Minibinder variants against an EVE domain protein

The target is an EVE domain-containing protein from Chloroflexota, and the sequence here may be just one domain of it. The site is a mostly helical surface with an adjoining loop, mixing charged and hydrophobic side chains.

Target sequence: MPQAWITVNSYDNFEILRKRKFDLAPFKSSRRKQSGDMRPGDRIVYYLVGRVEFAGVVEVTGEAYEDHTDLGFESEGKPDEDYPFRIATKPVVIAKRDNYQDVREITELLDKTRAFGPKKLGMAFRGNLHRISQADLEVIEGILRQRA

Starting binder, 73 residues: DEAAEAKKEYEKERDAARASLIALIAAASANAGTPLGERHSPLVSSTATSLRKLLGGRREKLEELIEREEEQQ

Modelled complex:
């Protein structure tokens, strides 16, 4: 059964991936095992850290691979960190630029964010990669289609 | 105990609300490009907003109950 994921990126890195037409999803070196668990057909939601928004969903189209070529990313506070693990993707639904879904507006509807109150929302997205339920994917994808 | 029961009731309402939204999303997707799908598509956003407001109110009441029980312990 295809799995669903949330990947955490800055707004700026997401825009770089938009310019590439979302042909890959990149992961930090600490995510070797998790990115290796992804399979074609899996879906990945992009969460924009700092903005607290969901911006798009892509589908995995290949196996994870290692590639150290520069993507032009800047990690805030960690300028030398690279993203060596990557996976081929294609877009499923991408919101129009800056018409993204504020996650705080839907926290009650997601398994991932069902902690009470806005205080714990940041804790739900600690780390760069998270597995989520199919129910969560269906809500996020469906809402984002209204913003595409 | 009272807080535990209220939490179960809130989770039941949230799960039902999410199931309803997912069904609406599925209907909009199944009928994309047809007059029926065009009627369903705007409802997804308005329904999500209404459910957020309803569930947010219920969550606030639940948080008050939890705080009251914690103060009694």
């Amino acid at each position: 059964m295809p799995q669903a994921w949330i990947t955490v990126n800055s707004y700026d890195n997401f825009e770089i991936l938009r310019k590439r037409k979302f042909d890959l999803a990149p992961f930090k070196s600490s995510r070797r095992k998790q990115s290796g668990d992804m399979r074609p057909g899996d879906r990945i939601v992009y969460y924009l850290v700092g903005r607290v928004e969901f911006a798009g969903v892509v589908e995995v189209t290949g196996e994870a691979y290692e590639d150290h070529t520069d993507l032009g990313f800047e990690s805030e506070g960690k300028p030398d960190e690279d993203y060596p693990f990557r996976i081929a993707t294609k877009p499923v639904v991408i919101a129009k630029r800056d018409n993204y879904q504020d996650v705080r507006e839907i926290t009650e509807l997601l398994d991932k964010t069902r902690a009470f109150g806005p205080k714990k929302l940041g804790m739900a997205f600690r780390g760069n990669l998270h597995r989520i339920s199919q129910a969560d994917l269906e809500v996020i994808e469906g809402i984002l289609r209204q913003r595409a | 105990d009272e807080a535990a029961e209220a939490k179960k009731e809130y989770e039941k309402e949230r799960d039902a609300a999410r199931a309803s939204l997912i069904a609406l999303i599925a209907a909009a997707s199944a009928n994309a490009g047809t007059p029926l799908g065009e009627r369903h598509s705007p409802l997804v956003s308005s329904t999500a907003t209404s459910l957020r407001k309803l569930l947010g109110g219920r969550r606030e009441k639940l948080e008050e109950l939890i705080e009251r029980e914690e103060e009694q312990q």

Nothing here is measured in an experiment; all structures and binding effects are computational predictions.

The binder meets the target with two helices. Helix 1 runs past target R114, D111, V139 and G142, while helix 2 faces target E105, E108 and Q146. Each variant is made from and compared with the parent sequence, meaning the best design so far. Mutations are always in the binder.

The first variant combines V44->Q and L62->I on helix 2. V44 rests against target Q146, and L62 has no lasting target contact. On a quick pass, the pair seems to hurt predicted binding, so the parent sequence stays. The variant cannot be placed reliably on the target. Trading a compact hydrophobic group for a flexible amide at 44 may be the cost, though neither mutation is tested alone.

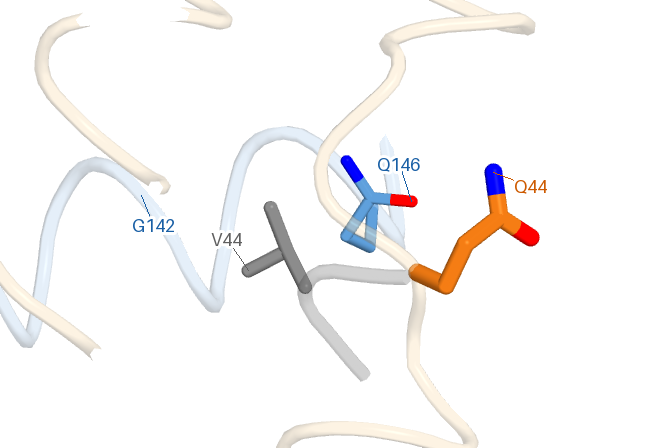
V44->Q near target G142 and Q146, with the old side chain in gray, the new one in orange and target residues in blue. The close-ups each come from a single predicted structure, whose polar contacts are dashed; the discussion ignores those that don't recur across predictions.

R59->F replaces a helix 2 arginine that lies against target E108 and forms a salt bridge with it. When you put this into the binder, predicted affinity falls, and the mutation is dropped. No dependable bound arrangement emerges. Phenylalanine offers bulk without charge, which suggests that the pairing with the acid matters.

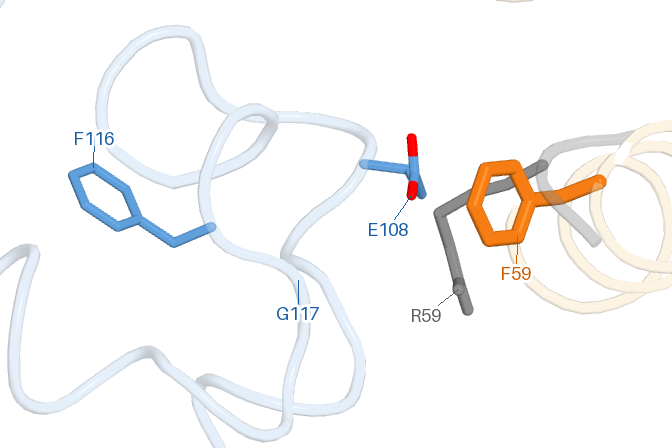
R59->F beside target E108, F116 and G117.

E63->D shortens an acidic side chain on helix 2 that has no steady partner on the target. If I had to sum up the prediction in a word, it'd be neutral, and the parent sequence stands. D63 finds no partner either, so the change probably falls outside the working interface.

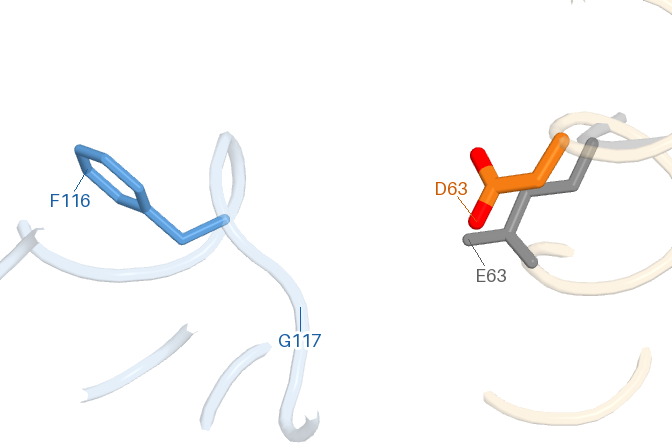
E63->D with target F116 and G117.

E63->W puts a large aromatic ring at that same non-contacting position. At a quick look it seems binding-neutral in the prediction, and E63 stays. The bound geometry is uncertain despite the similar ranking, so there is no evidence that tryptophan reaches the nearby target loop.

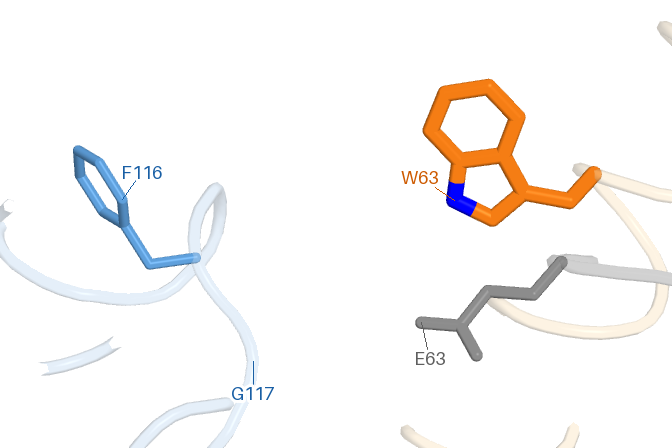
E63->W with target F116 and G117.

S41->K and P42->S change neighbors on helix 2. S41 hydrogen bonds to target Q146, which P42 only grazes. With both in the binder, predicted affinity holds, and neither is kept. K41 and S42 each brush Q146, while binder R59 stops lying against target E108. The serine hydrogen bond appears dispensable here.

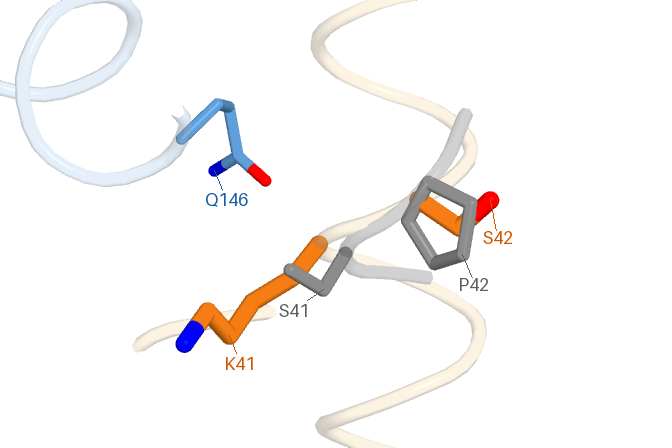
S41->K and P42->S next to target Q146.

K7->W and Y10->K come together on helix 1. K7 makes no consistent contact, while Y10 hydrogen bonds to target E108. In a word, the prediction is worse, and the parent sequence remains. The complex is too uncertain to read new contacts from. Lysine could in principle pair with E108, so the tyrosine's shape and hydroxyl may matter more than charge, but W7 could also be responsible.

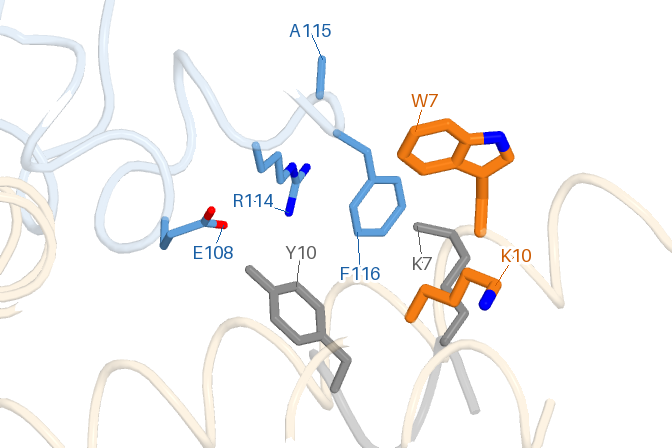
Y10->K and K7->W, overlaid on the parent pose, with target E108, R114, A115 and F116.

Y10->N is paired with L62->I, again changing the tyrosine that bonds to target E108 and the leucine that has no steady contact. A quick pass suggests weaker predicted binding, and both are discarded. There is no trustworthy placement of the binder. Asparagine may be too short to reach E108. Both Y10 replacements fit a need for tyrosine, though each comes with a second mutation.

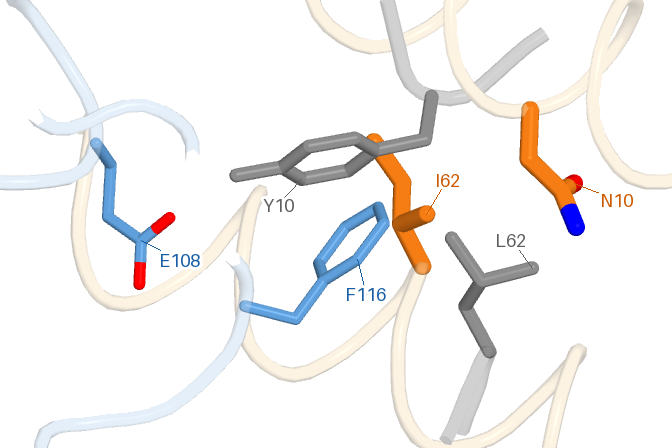
Y10->N and L62->I, overlaid on the parent pose, with target E108 and F116.

A48->R and R59->A are both on helix 2. A48 lightly contacts target L109 and I143, and R59 holds the salt bridge to target E108. When you make both changes, computed affinity falls, so the parent sequence stays. The binding mode is unresolved. Alanine cannot keep the bridge, and a bulky charge at 48 may suit its hydrophobic neighbors poorly.

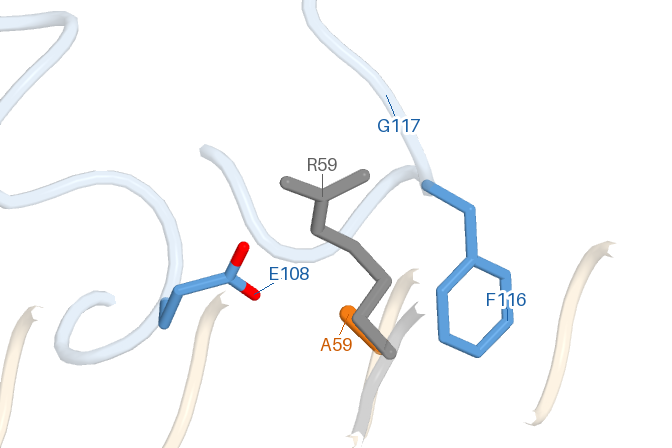
R59->A, overlaid on the parent pose, with target E108, F116 and G117.

R18->S comes with V44->S. From helix 1, R18 forms salt bridges with target D111 and D136, hydrogen bonds to the L109 backbone and lies over V139. Binder V44 sits against target Q146. My one-word summary of the prediction is worse, and neither mutation is retained. No reliable complex is modelled. Serine has neither the charge nor the reach to link those acids, a plausible cause, although it also offers less packing surface at 44.

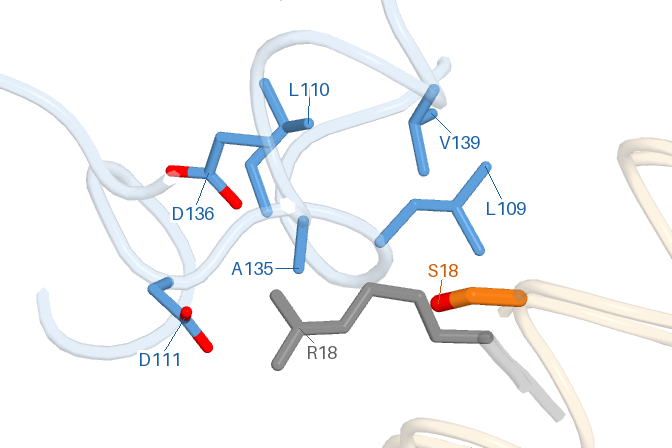
R18->S among target L109, D111, D136 and V139.

V44->T and R59->N alter the helix 2 contacts with target Q146 and E108, respectively. On a quick pass they seem to hurt modelled binding, and both are set aside. The binder's position is in doubt. Threonine roughly preserves valine's shape, whereas asparagine gives up the charge and length of arginine, so I suspect position 59 more.

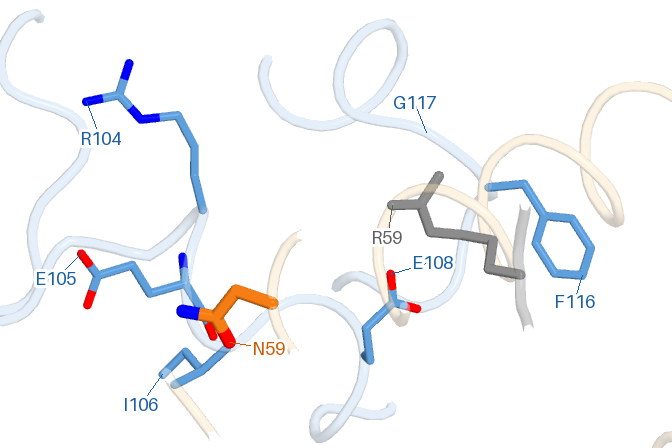
R59->N, overlaid on the parent pose, with target residues including E105, E108, F116 and G117.

G56->H and R59->E change two helix 2 residues facing target E108, the glycine just skimming it and the arginine pairing with it. Put these into the binder and expected affinity drops, leaving the parent sequence in place. New contacts cannot be assigned with confidence. E59 would set acid against acid, and histidine may crowd the space that glycine leaves open.

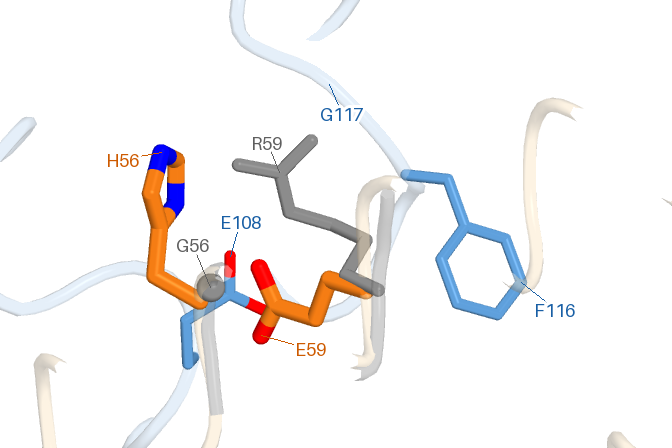
R59->E and G56->H, overlaid on the parent pose, with target E108, F116 and G117.

K7->L on helix 1 accompanies P42->Q on helix 2. K7 has no regular partner, and P42 makes only glancing contact with target Q146. The word for this prediction is neutral, and the pair is not carried forward. Neither new residue engages the target steadily, consistent with both positions being peripheral.

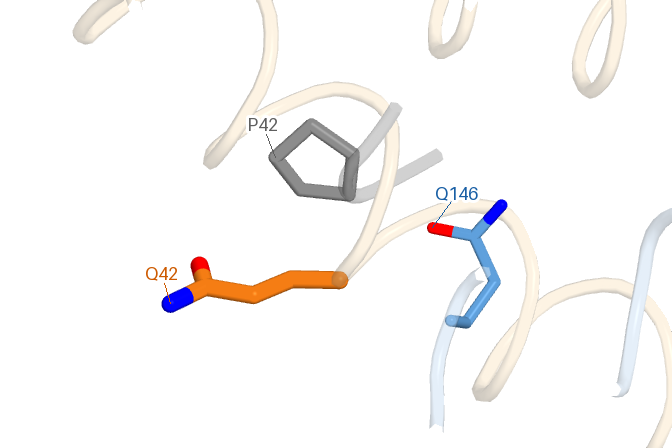
P42->Q near target Q146.

A48->S and L55->M lie along helix 2, where A48 skims target L109 and I143 and L55 leans on target E108. At first glance they seem to hurt predicted binding, so the parent sequence is unchanged. No well-defined complex is available to explain why. A hydroxyl beside hydrophobic residues, or a more flexible side chain at 55, might loosen the fit.

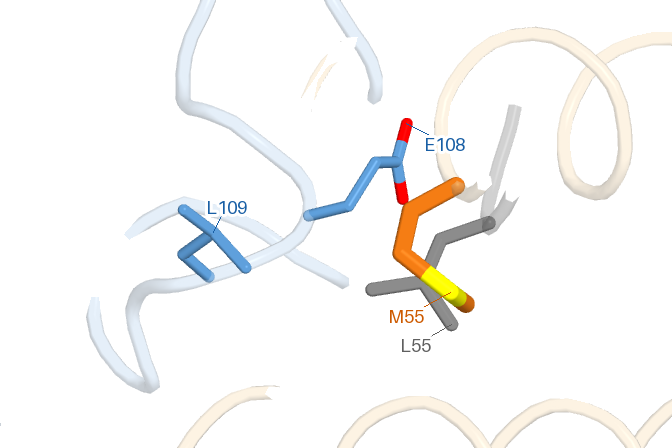
L55->M beside target E108 and L109.

R52->N replaces a helix 2 arginine that rests against target E105. When you put it into the binder, predicted affinity rises sharply, and this variant becomes the parent sequence. N52 hydrogen bonds to the backbone of target E105, T107 and E108 and nestles against E105, I106 and E108. Binder V44 also gains contact with target I143. Arginine looks like a natural match for this acidic stretch, yet it forms no salt bridge here. The short amide, both a donor and an acceptor, likely fits the exposed backbone much more closely.

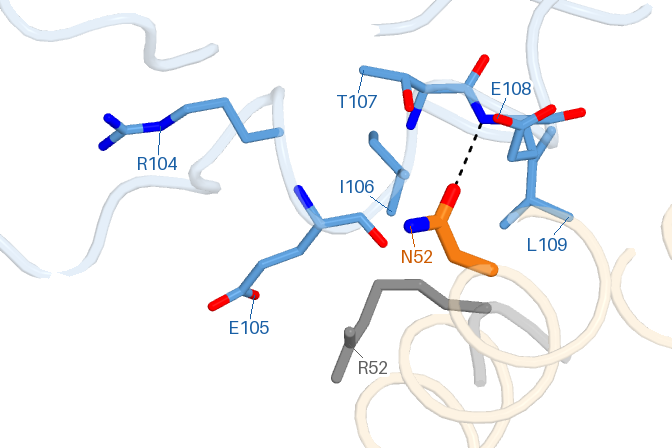
R52->N with the target stretch from R104 to L109.

S41->K now appears alone, in a parent sequence where S41 only brushes target Q146. Quick pass on this one: it seems neutral for predicted binding, so serine stays. K41 makes the same faint contact, again suggesting a tolerant position.

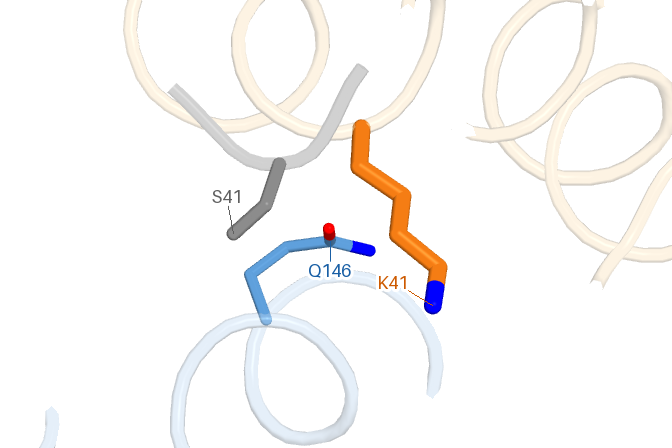
S41->K next to target Q146.

I22->Q is combined with N52->K. On helix 1, I22 sits against target V139, while N52 makes the backbone hydrogen bonds around target T107. With these in the binder, predicted affinity falls steeply, and both are rejected. No convincing bound structure remains. Lysine, like arginine, is long, positive and unable to accept hydrogen bonds, which fits a preference for the amide at 52. A polar residue at 22 may add to the loss.

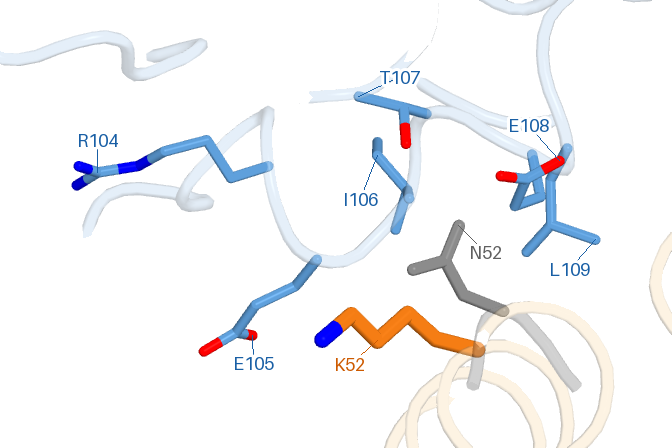
N52->K with the target stretch from R104 to L109.

S45->L and T49->R enlarge helix 2 residues that just reach target Q146 and E105, respectively. If I had to sum up the predicted effect in a word, it'd be better, and both enter the parent sequence. L45 lies against target Q146 and R147. R49 contacts target E105, though it also nears the like charge of R147, and binder I22 picks up target E138. The longer side chains probably fill space that the small ones leave empty, but their contributions cannot be separated.

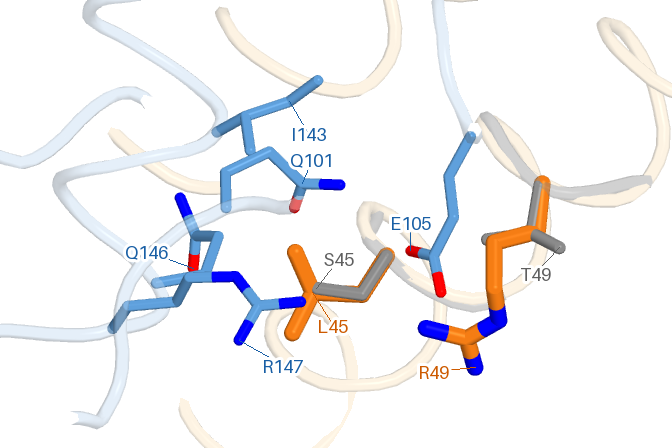
S45->L and T49->R with target Q101, E105, I143, Q146 and R147.

R14->A and S29->D are both on helix 1. R14 presses against target R114, positive beside positive, while S29 has no stable contact. On a quick pass the pair seems to help predicted binding, and both are carried forward. A14 still touches R114, and D29 forms a salt bridge with target R145. Binder Y10 now contacts R114, and binder E11 forms a salt bridge with it. In exchange, binder D15 approaches the like charge of target D111, and binder R18 loses its bond to the target L109 backbone. Relieved repulsion and new charge pairs could both contribute, since neither mutation is isolated.

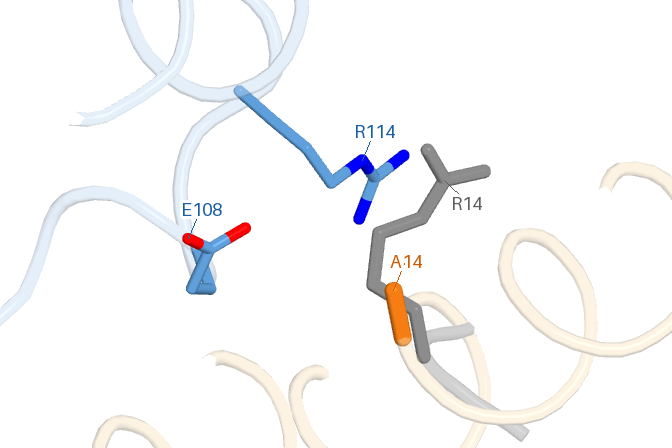
R14->A beside target E108 and R114.

The best design overall carries R14->A, S29->D, S45->L, T49->R and R52->N. It ranks far above the start in predicted binding, and its interface is modelled with confidence.

Final sequence: DEAAEAKKEYEKEADAARASLIALIAAADANAGTPLGERHSPLVLSTARSLNKLLGGRREKLEELIEREEEQQ

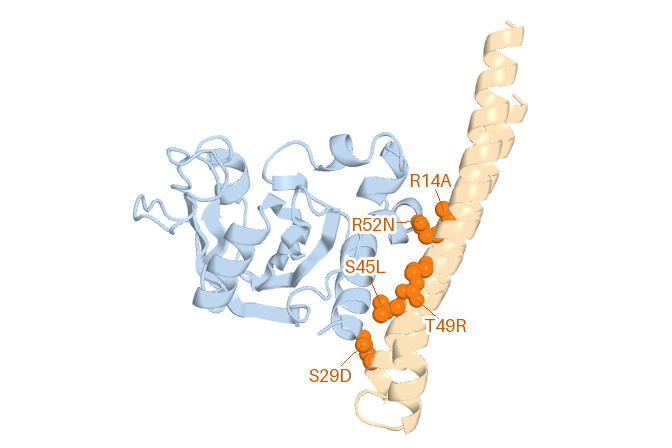
The whole final complex, with the target in pale blue, the binder in pale orange and side chains that differ from the start as orange spheres.

For this target, the predictions most clearly favor asparagine at binder position 52, where in the final complex it bonds to the backbone of target R104, E105, T107 and E108. They also favor arginine at 59 to pair with target E108, as every variant replacing it fares worse. Binder Y10 and L55 flank that same glutamate, binder R18 bridges target D111 and D136, and hydrophobic binder I22, I25 and V44 cover target V139, G142 and Q146. Keeping these, along with a small A48, fits the results, although the evidence comes from paired mutations and I25 is never varied.

Around that core, and again from paired mutations, the predictions favor leucine at 45 and arginine at 49 to extend the packing, a small uncharged residue at 14 beside target R114, and an acid at 29 opposite target R145. The changes tried at 41, 42 and 63 make little difference. The predictions argue against long positive side chains at 52, against giving up the arginines at 18 and 59, and, more tentatively, against polar replacements at 22, 44 and 48.